Side-chain substitutions in a nanobody against an Archaeoglobi CBS domain protein

The starting design was a 112-residue nanobody set against a patch of strand, loop and helix on a CBS domain-containing protein from Archaeoglobi. Every structure and binding outcome described here was predicted by computation, and none was measured.

Target sequence: MRVEEIMNKRVEFVGPDITVLEVIEKIVNKRIRVVVVRFKEGEYGVITIRDIVFKCLAKGADPEAMKAHEIASKPIIAVEKGTSLKDLISIMERSKISNVFVKEGDKIIGYVSLTEVIAGYLIGRLL

Starting nanobody: EVQLVESGGGLVQAGGSLRLSCVASGIDIDGRLMAWYRQPPGNERDWVATIAADVKQYADSVKGRFTVSRDNAKNTLYLQMNSLEPEDTATYYCWDNEADIWGQGTLVTVSS

Computed backbone of the complex, before any changes:
């Protein structure tokens, strides 16, 4: 099973200067779990729900004043389209990351989180 | 305690090569998400290269010239820099994602 067969294609991109509150609103209103921050020169970072809770809320910071770039994790990890699910799981385990992006050339086309992994496992068993 | 110590910087002529080392202590670097950044004089810190498991990623400006690698037995991250250009002049830092810790940096100066 290949990563593009199970990936989430809904990749939400934001600029680095939007507020953390705006990121929270996108996550909640669009029912997404990650947001990709596009930095200068095609450089990307990721904001997860965990990043918001631990880098902003737990520190008592004001999400209306804090900017996306202040809590984004850089760099993102991306694998090529066609990477096997087994290899992707190994990357997640060894690197202690729970979100891996999928690229085709220089373009980000989706991502795989732990949710997509377990859904993909179930799909593979049924088919 | 987790510590990262960079070394291998110096003065080199354009077209030359250097290998930077980042020796880690307090963590086992095998598989970990780690990265190299650089800060040119008077500028912000820029991403250079990332390694996570066997995945290696590079900024467009260094692709084909720089290679990130690690030696798990020596607990050391490397940045091999070839075909150096004056715009590569910067203080180079290694970074570990999980510990969120930086080294002190090593200065690379590329003369024309």
């Amino acid at each position: 099973m290949r990563v593009e067969e199970i990936m989430n294609k809904r990749v939400e991109f934001v600029g680095p200067d939007i507020t953390v509150l705006e990121v929270i609103e996108k996550i909640v209103n669009k029912r997404i779990r990650v947001v990709v921050v596009r930095f200068k020169e095609g450089e990307y970072g990721v904001i997860t729900i965990r990043d918001i809770v631990f880098k902003c809320l737990a520190k008592g910071a004001d999400p209306e004043a804090m900017k996306a770039h202040e809590i984004a994790s850089k760099p993102i990890i991306a694998v090529e389209k066609g990477t096997s699910l087994k290899d992707l799981i190994s990357i997640m385990e060894r690197s202690k990351i729970s979100n891996v992006f999928v690229k085709e050339g220089d373009k980000i086309i989706g991502y795989v989180s732990l949710t997509e992994v377990i859904a993909g496992y179930l799909i593979g068993r049924l088919l | 305690e987790v510590q990262l110590v960079e070394s291998g910087g110096g003065l080199v002529q354009a077209g030359g090569s250097l290998r930077l080392s980042c020796v880690a202590s307090g963590i086992d670097i095998d598989g970990r998400l780690m990265a190299w950044y650089r800060q040119p004089p008077g500028n912000e810190r820029d991403w250079v290269a990332t390694i996570a498991a066997d995945v290696k990623q590079y900024a467009d400006s260094v692709k084909g010239r720089f290679t990130v690698s690690r030696d798990n037995a020596k607990n050391t991250l490397y940045l091999q820099m070839n075909s150096l250009e004056p715009e590569d002049t910067a203080t180079y830092y290694c970074w570990d994602n999980e510990a969120d810790i930086w080294g002190q940096g090593t200065l690379v100066t590329v003369s024309s």

Residues are numbered sequentially along each chain, not by an antibody scheme. In the starting model, the nanobody's Leu33, Ala52, Val55 and Gln57 gathered around target Ile77, and Gln57 hydrogen-bonded to the backbone of target Ile76 and Ala78. Nanobody Ala53 lay against Ile91 and Arg94 of a target helix, where Asp30 and Asp54 formed salt bridges with that arginine. Target Lys96 sat near both Glu98 and Arg32 of the nanobody. This design was the first lead.

1. The first variant changed leucine 33 to glycine, alanine 52 to glutamine and valine 55 to isoleucine, and was predicted to bind much more weakly. All three original side chains had rested on target Ile77. No reliable pose emerged, so disruption of that nonpolar cluster was only a likely explanation.

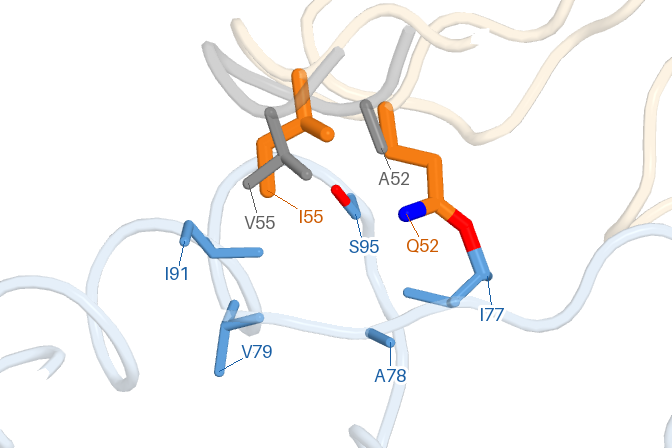
Valine 55 to isoleucine and alanine 52 to glutamine near target Ile77 and Ile91, with old side chains gray, new ones orange and target residues blue. Throughout, dashed lines are the polar contacts of just the one model drawn; the description keeps to bonds found in a majority of the models.

2. Changing glycine 31 to serine, arginine 32 to phenylalanine and alanine 52 to proline was computed to be highly unfavorable. The Gly31 backbone had hydrogen-bonded to target Ser95, and Ala52 had touched target Ile77. The variant could not be placed with confidence, and no single substitution could be blamed.

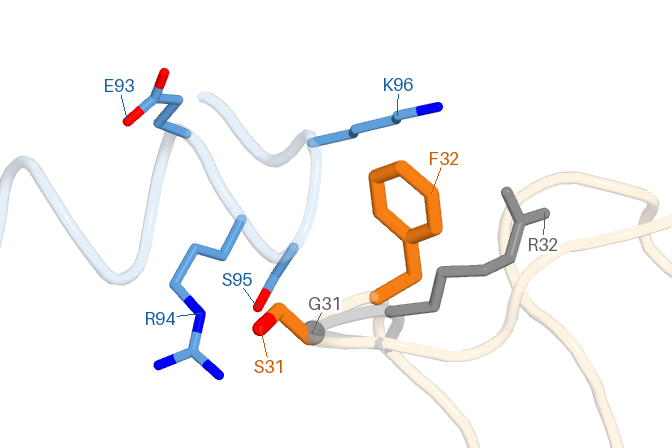
Arginine 32 to phenylalanine and glycine 31 to serine, overlaid on the earlier pose beside target Arg94, Ser95 and Lys96.

3. Leucine 33 to arginine was predicted to destabilize the complex. Leucine had offered target Ile77 a hydrocarbon surface, which a charged group would probably replace poorly, although the new pose was uncertain.

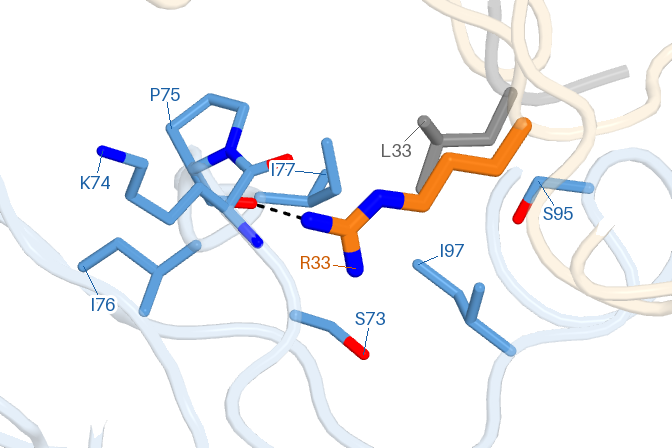
Leucine 33 to arginine near target Pro75, Ile77 and Ile97.

4. With alanine 59 changed to lysine, the nanobody was predicted to bind more tightly. This CDR2 alanine had made no consistent contact, whereas lysine reached target Glu41, lay against it and formed a salt bridge. Neighboring Asp60 gained packing and a backbone hydrogen bond with the same glutamate. These additions apparently outweighed the approach of nanobody Asp46 to the like-charged target Glu43, and the variant became the current lead.

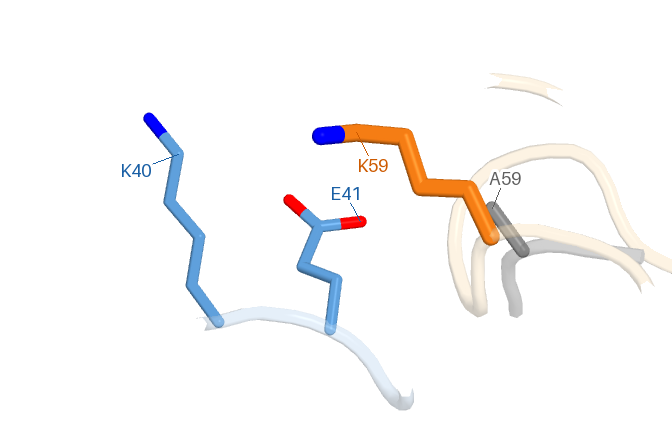
Alanine 59 to lysine beside target Lys40 and Glu41.

5. A variant combining arginine 32 to proline, alanine 53 to tyrosine and tyrosine 58 to arginine was predicted to bind more weakly than the current lead. Tyr53 preserved alanine's contacts with the target helix, while Pro32 and Arg58 only grazed the target. Nanobody Leu33 gained contacts with target Ser95 and Ile97, but Asp54 lost its salt bridge to target Arg94, which may have mattered more.

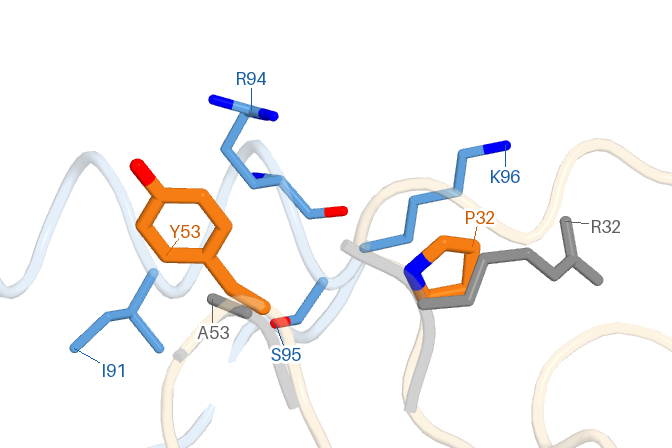
Alanine 53 to tyrosine and arginine 32 to proline near target Ile91, Arg94, Ser95 and Lys96.

6. Alanine 53 to valine, made alone, was computed to be unfavorable. Valine still met target Ile91 and Arg94, but the backbone hydrogen bond to target Ser95 disappeared. Nanobody Asp54 also lost its salt bridge, and Val55 its contact with Ile91, suggesting that the branched side chain had shifted CDR2.

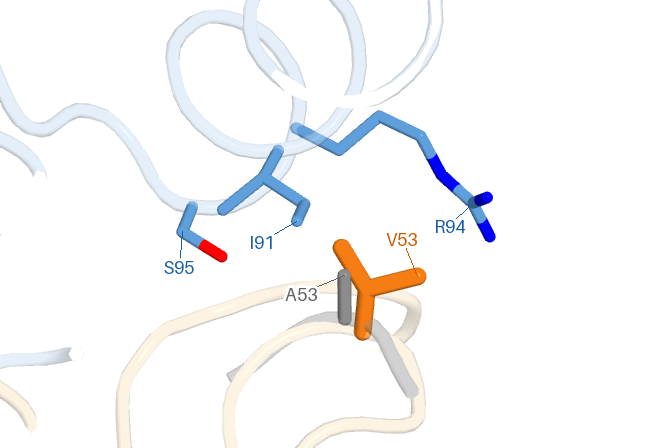
Alanine 53 to valine beside target Ile91, Arg94 and Ser95.

7. The substitution of alanine 52 to proline was predicted to destabilize the complex severely, and gave no dependable pose. Alanine's methyl group had sat against target Ile77. Proline's ring may have crowded that site or distorted the CDR2 backbone.

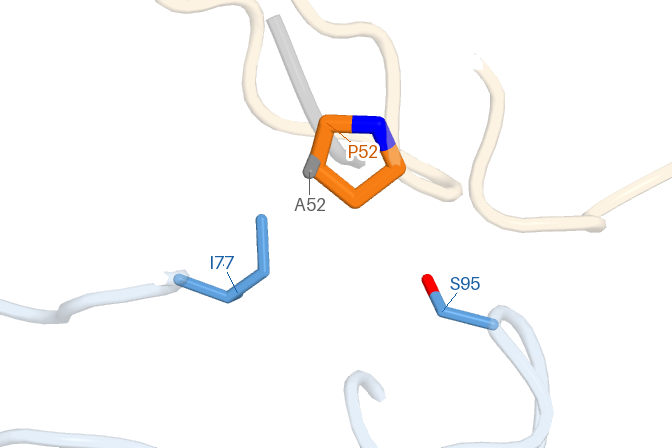
Alanine 52 to proline near target Ile77 and Ser95.

8. Much weaker binding was predicted for alanine 53 to histidine. Alanine had fitted against target Ile91 and Arg94, but the histidine variant had no trustworthy placement. Size alone seemed an insufficient explanation, since tyrosine had kept those contacts in variant 5.

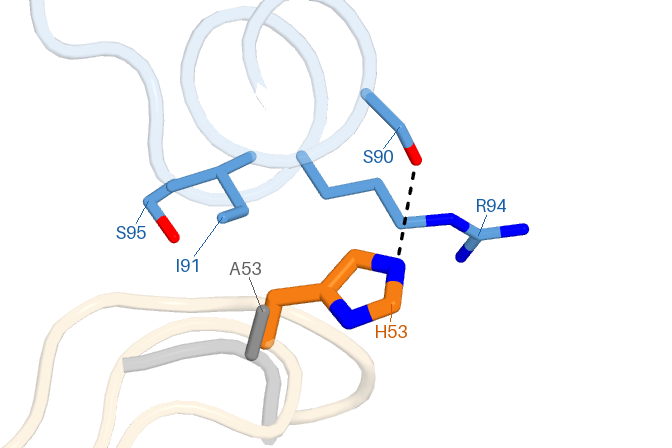
Alanine 53 to histidine beside target Ser90, Ile91, Arg94 and Ser95.

9. Together, threonine 50 to tyrosine, alanine 52 to valine and aspartate 54 to tyrosine were computed to be strongly unfavorable. The original residues had engaged target Pro75, Ile77 and Arg94, respectively. Added bulk and the loss of a negative charge were both plausible causes, but the pose was too uncertain to distinguish them.

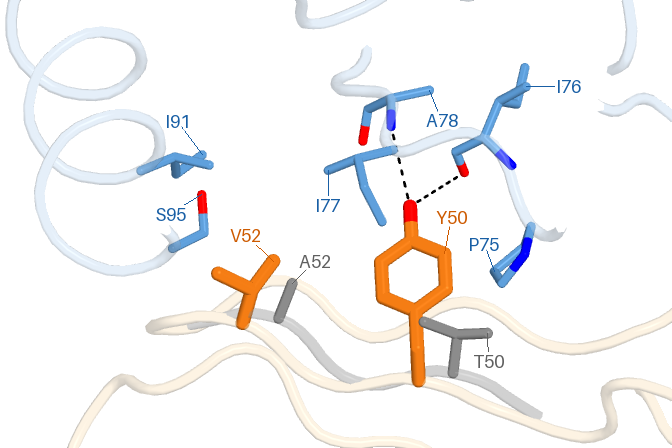
Threonine 50 to tyrosine and alanine 52 to valine near target Pro75, Ile77 and Ile91.

10. When alanine 52 was changed to serine, the variant was predicted to bind far more weakly, with no reliable pose. Serine adds only a hydroxyl group, so the site beside target Ile77 appeared intolerant of even a small increase in size or polarity.

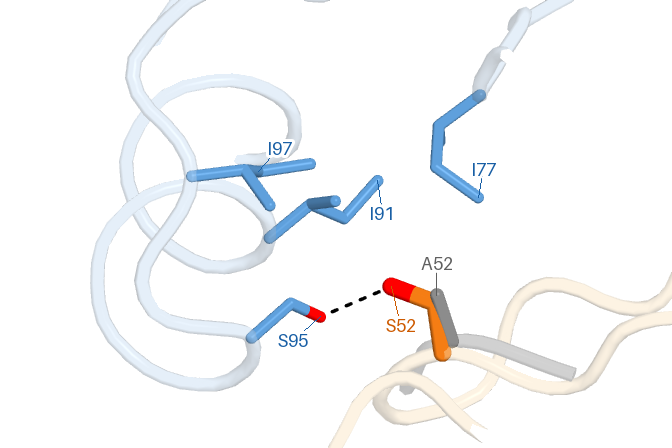
Alanine 52 to serine among target Ile77, Ile91, Ser95 and Ile97.

11. Glycine 31 to tyrosine was predicted to destabilize the complex greatly. Glycine's lack of a side chain may have let the CDR1 backbone approach target Ser95 for hydrogen bonding. How tyrosine would sit could not be established.

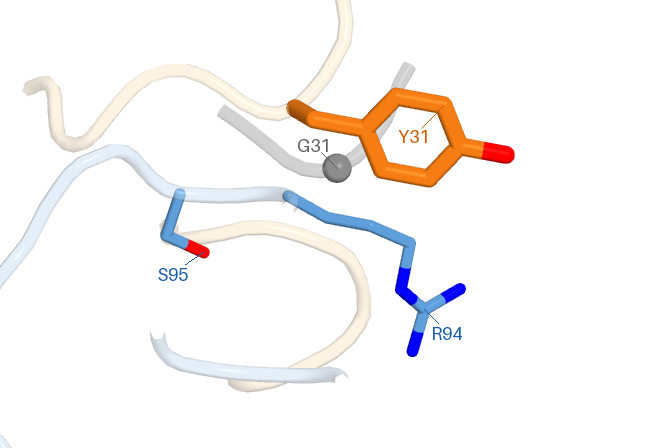
Glycine 31 to tyrosine beside target Arg94 and Ser95.

12. Changing alanine 52 to aspartate was computed to be very unfavorable. The pose was unresolved, but a carboxylate in place of the methyl group against target Ile77 would probably shed water without gaining a compensating partner.

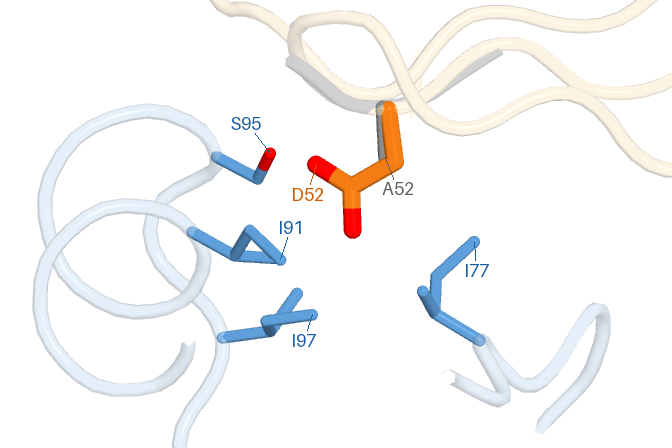
Alanine 52 to aspartate, overlaid on the earlier pose among target Ile77, Ile91, Ser95 and Ile97.

13. In CDR3, glutamate 98 to tyrosine gave a variant predicted to bind much more weakly. Tyrosine still lay against target Lys96 but could not reproduce glutamate's salt bridge. The effect seemed to spread, as nanobody Val55 lost contact with target Ile77 and Asp60 with target Glu41.

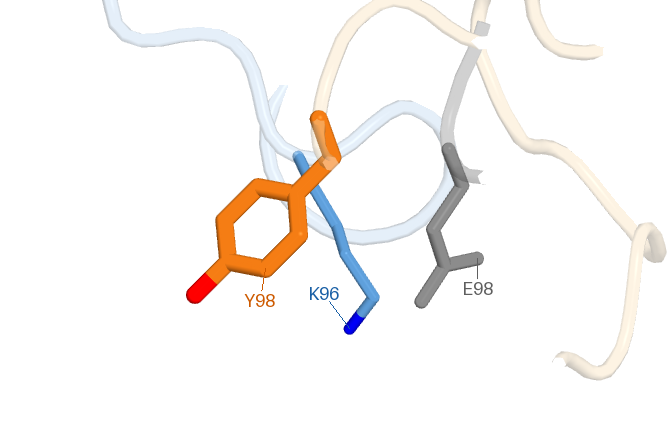
Glutamate 98 to tyrosine beside target Lys96.

14. Arginine 32 to glutamine was predicted to stabilize the complex. Arginine had held a positive charge near target Lys96, whereas neutral glutamine hydrogen-bonded to that lysine. Exchanging repulsion for attraction probably explained the gain, despite lost packing between nanobody Leu33 and target Pro75. This variant, carrying Gln32 and Lys59, became the current lead.

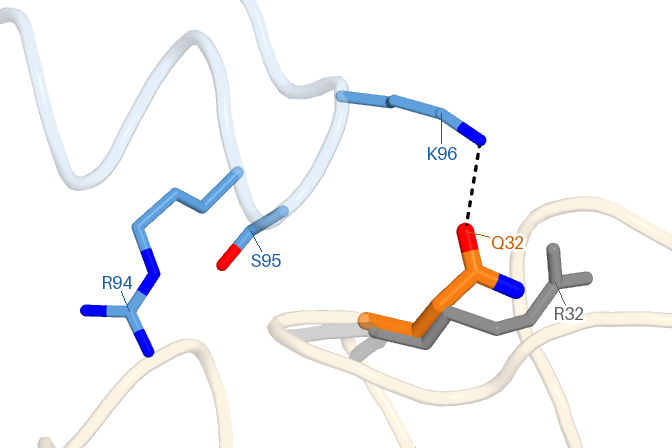
Arginine 32 to glutamine near target Arg94, Ser95 and Lys96.

15. Relative to that lead, glycine 31 to threonine was computed to be highly unfavorable. Threonine touched target Arg94 and hydrogen-bonded to its backbone, but nanobody Asp30 lost its salt bridge to that arginine. Glycine's backbone-to-backbone bond with target Ser95 also vanished, although the bond to the serine side chain remained. The new contacts apparently displaced more valuable ones.

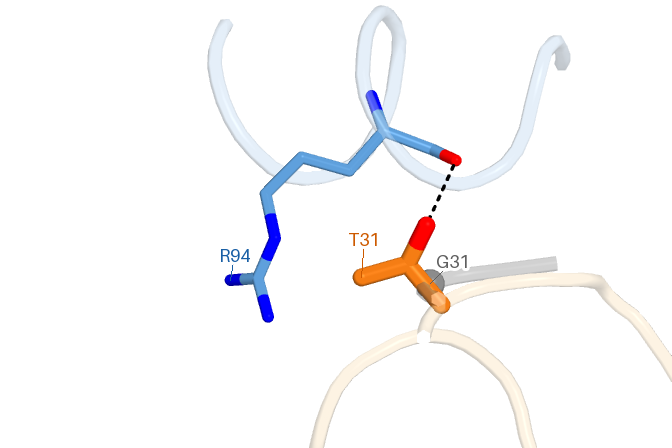
Glycine 31 to threonine beside target Arg94.

16. Far weaker binding was predicted after valine 55 was changed to phenylalanine. The ring kept valine's contacts with target Ile77 and Ile91 and also reached Val79. However, nanobody Gln32, Trp47 and Ala53 lost their respective interactions with target Lys96, Glu43 and Ile91, and Asp60 came near the like-charged target Asp106. Accommodating the ring may have tilted the whole nanobody.

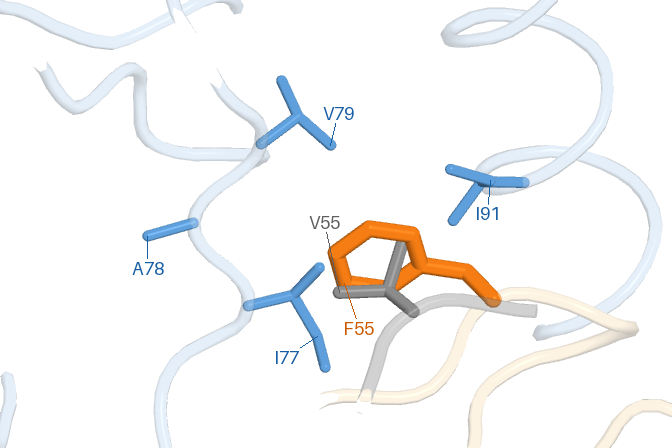
Valine 55 to phenylalanine near target Ile77, Val79 and Ile91.

17. A variant combining threonine 50 to asparagine, alanine 53 to valine and asparagine 97 to arginine was predicted to bind more tightly and became the current lead. Asn50 stayed against target Pro75, which nanobody Leu33 now touched again. Arg97 only brushed target Pro75 and Ile97, much as asparagine had brushed Lys96 and Ile97. Val53 came with the same losses as in variant 6, where it was computed to be unfavorable alone. The gain therefore seemed to depend on the accompanying residues, but the contacts did not clearly explain it.

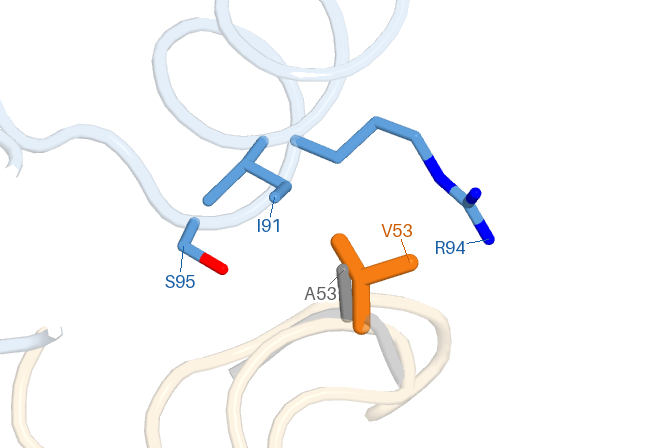
Alanine 53 to valine with target Ile91, Arg94 and Ser95.

18. Alanine 52 to tyrosine was predicted to destabilize the complex strongly. Tyrosine retained contact with target Ile77, reached Ile91 and hydrogen-bonded to the Ala78 backbone. Elsewhere, nanobody Tyr37 bonded to the backbone of target Lys74, Lys59 paired with target Glu43, and Trp47 moved from Glu43 to Pro75. Meanwhile, nanobody Leu33 left Pro75 and Val55 left Ile77, suggesting that the ring forced a rearrangement at the expense of the central packing.

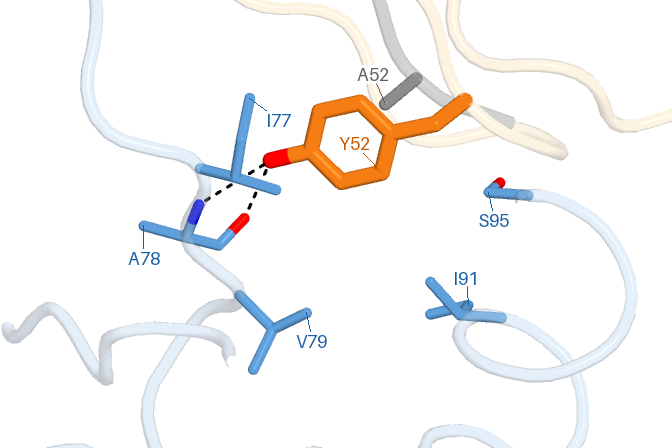
Alanine 52 to tyrosine near target Ile77, Ala78 and Ile91.

The best design was variant 17, which was predicted to bind far more tightly than the starting nanobody. It differed from the start by Gln32, Asn50, Val53, Lys59 and Arg97.

Final nanobody: EVQLVESGGGLVQAGGSLRLSCVASGIDIDGQLMAWYRQPPGNERDWVANIAVDVKQYKDSVKGRFTVSRDNAKNTLYLQMNSLEPEDTATYYCWDREADIWGQGTLVTVSS

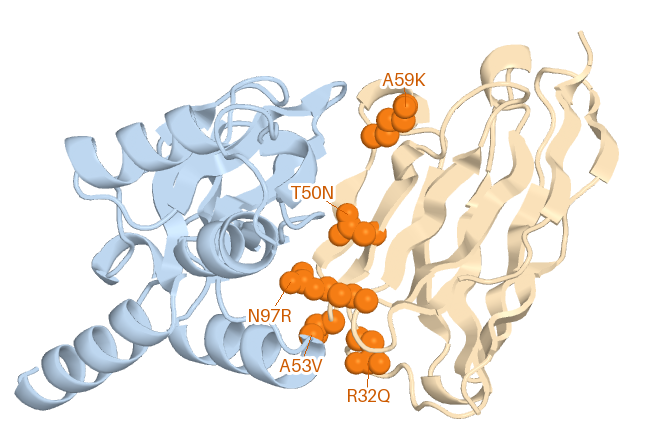
The final complex, with the target pale blue, the nanobody pale orange and side chains that differ from the start as orange spheres.

Against this target, the predictions favored a compact nonpolar center, with nanobody Leu33, Ala52 and Val55 around target Ile77. Gln57, which was never varied, tied this center to the adjacent target backbone. Around it they favored complementary polar groups: lysine at 59 for target Glu41, neutral glutamine at 32 for target Lys96, and a preserved salt bridge from Asp30 to target Arg94. Glutamate was preferred to tyrosine at 98, although in the final model it touched Lys96 without a salt bridge. Asn50 on target Pro75, Val53 on the target helix and Arg97 were supported only as a set.

The predictions disfavored every replacement tried for Ala52 or Gly31, as well as arginine at 33, histidine at 53, phenylalanine at 55 and a positive charge facing target Lys96. At positions 31, 52 and 55, they favored small side chains that left neighboring interactions intact over larger ones that made extra contacts of their own.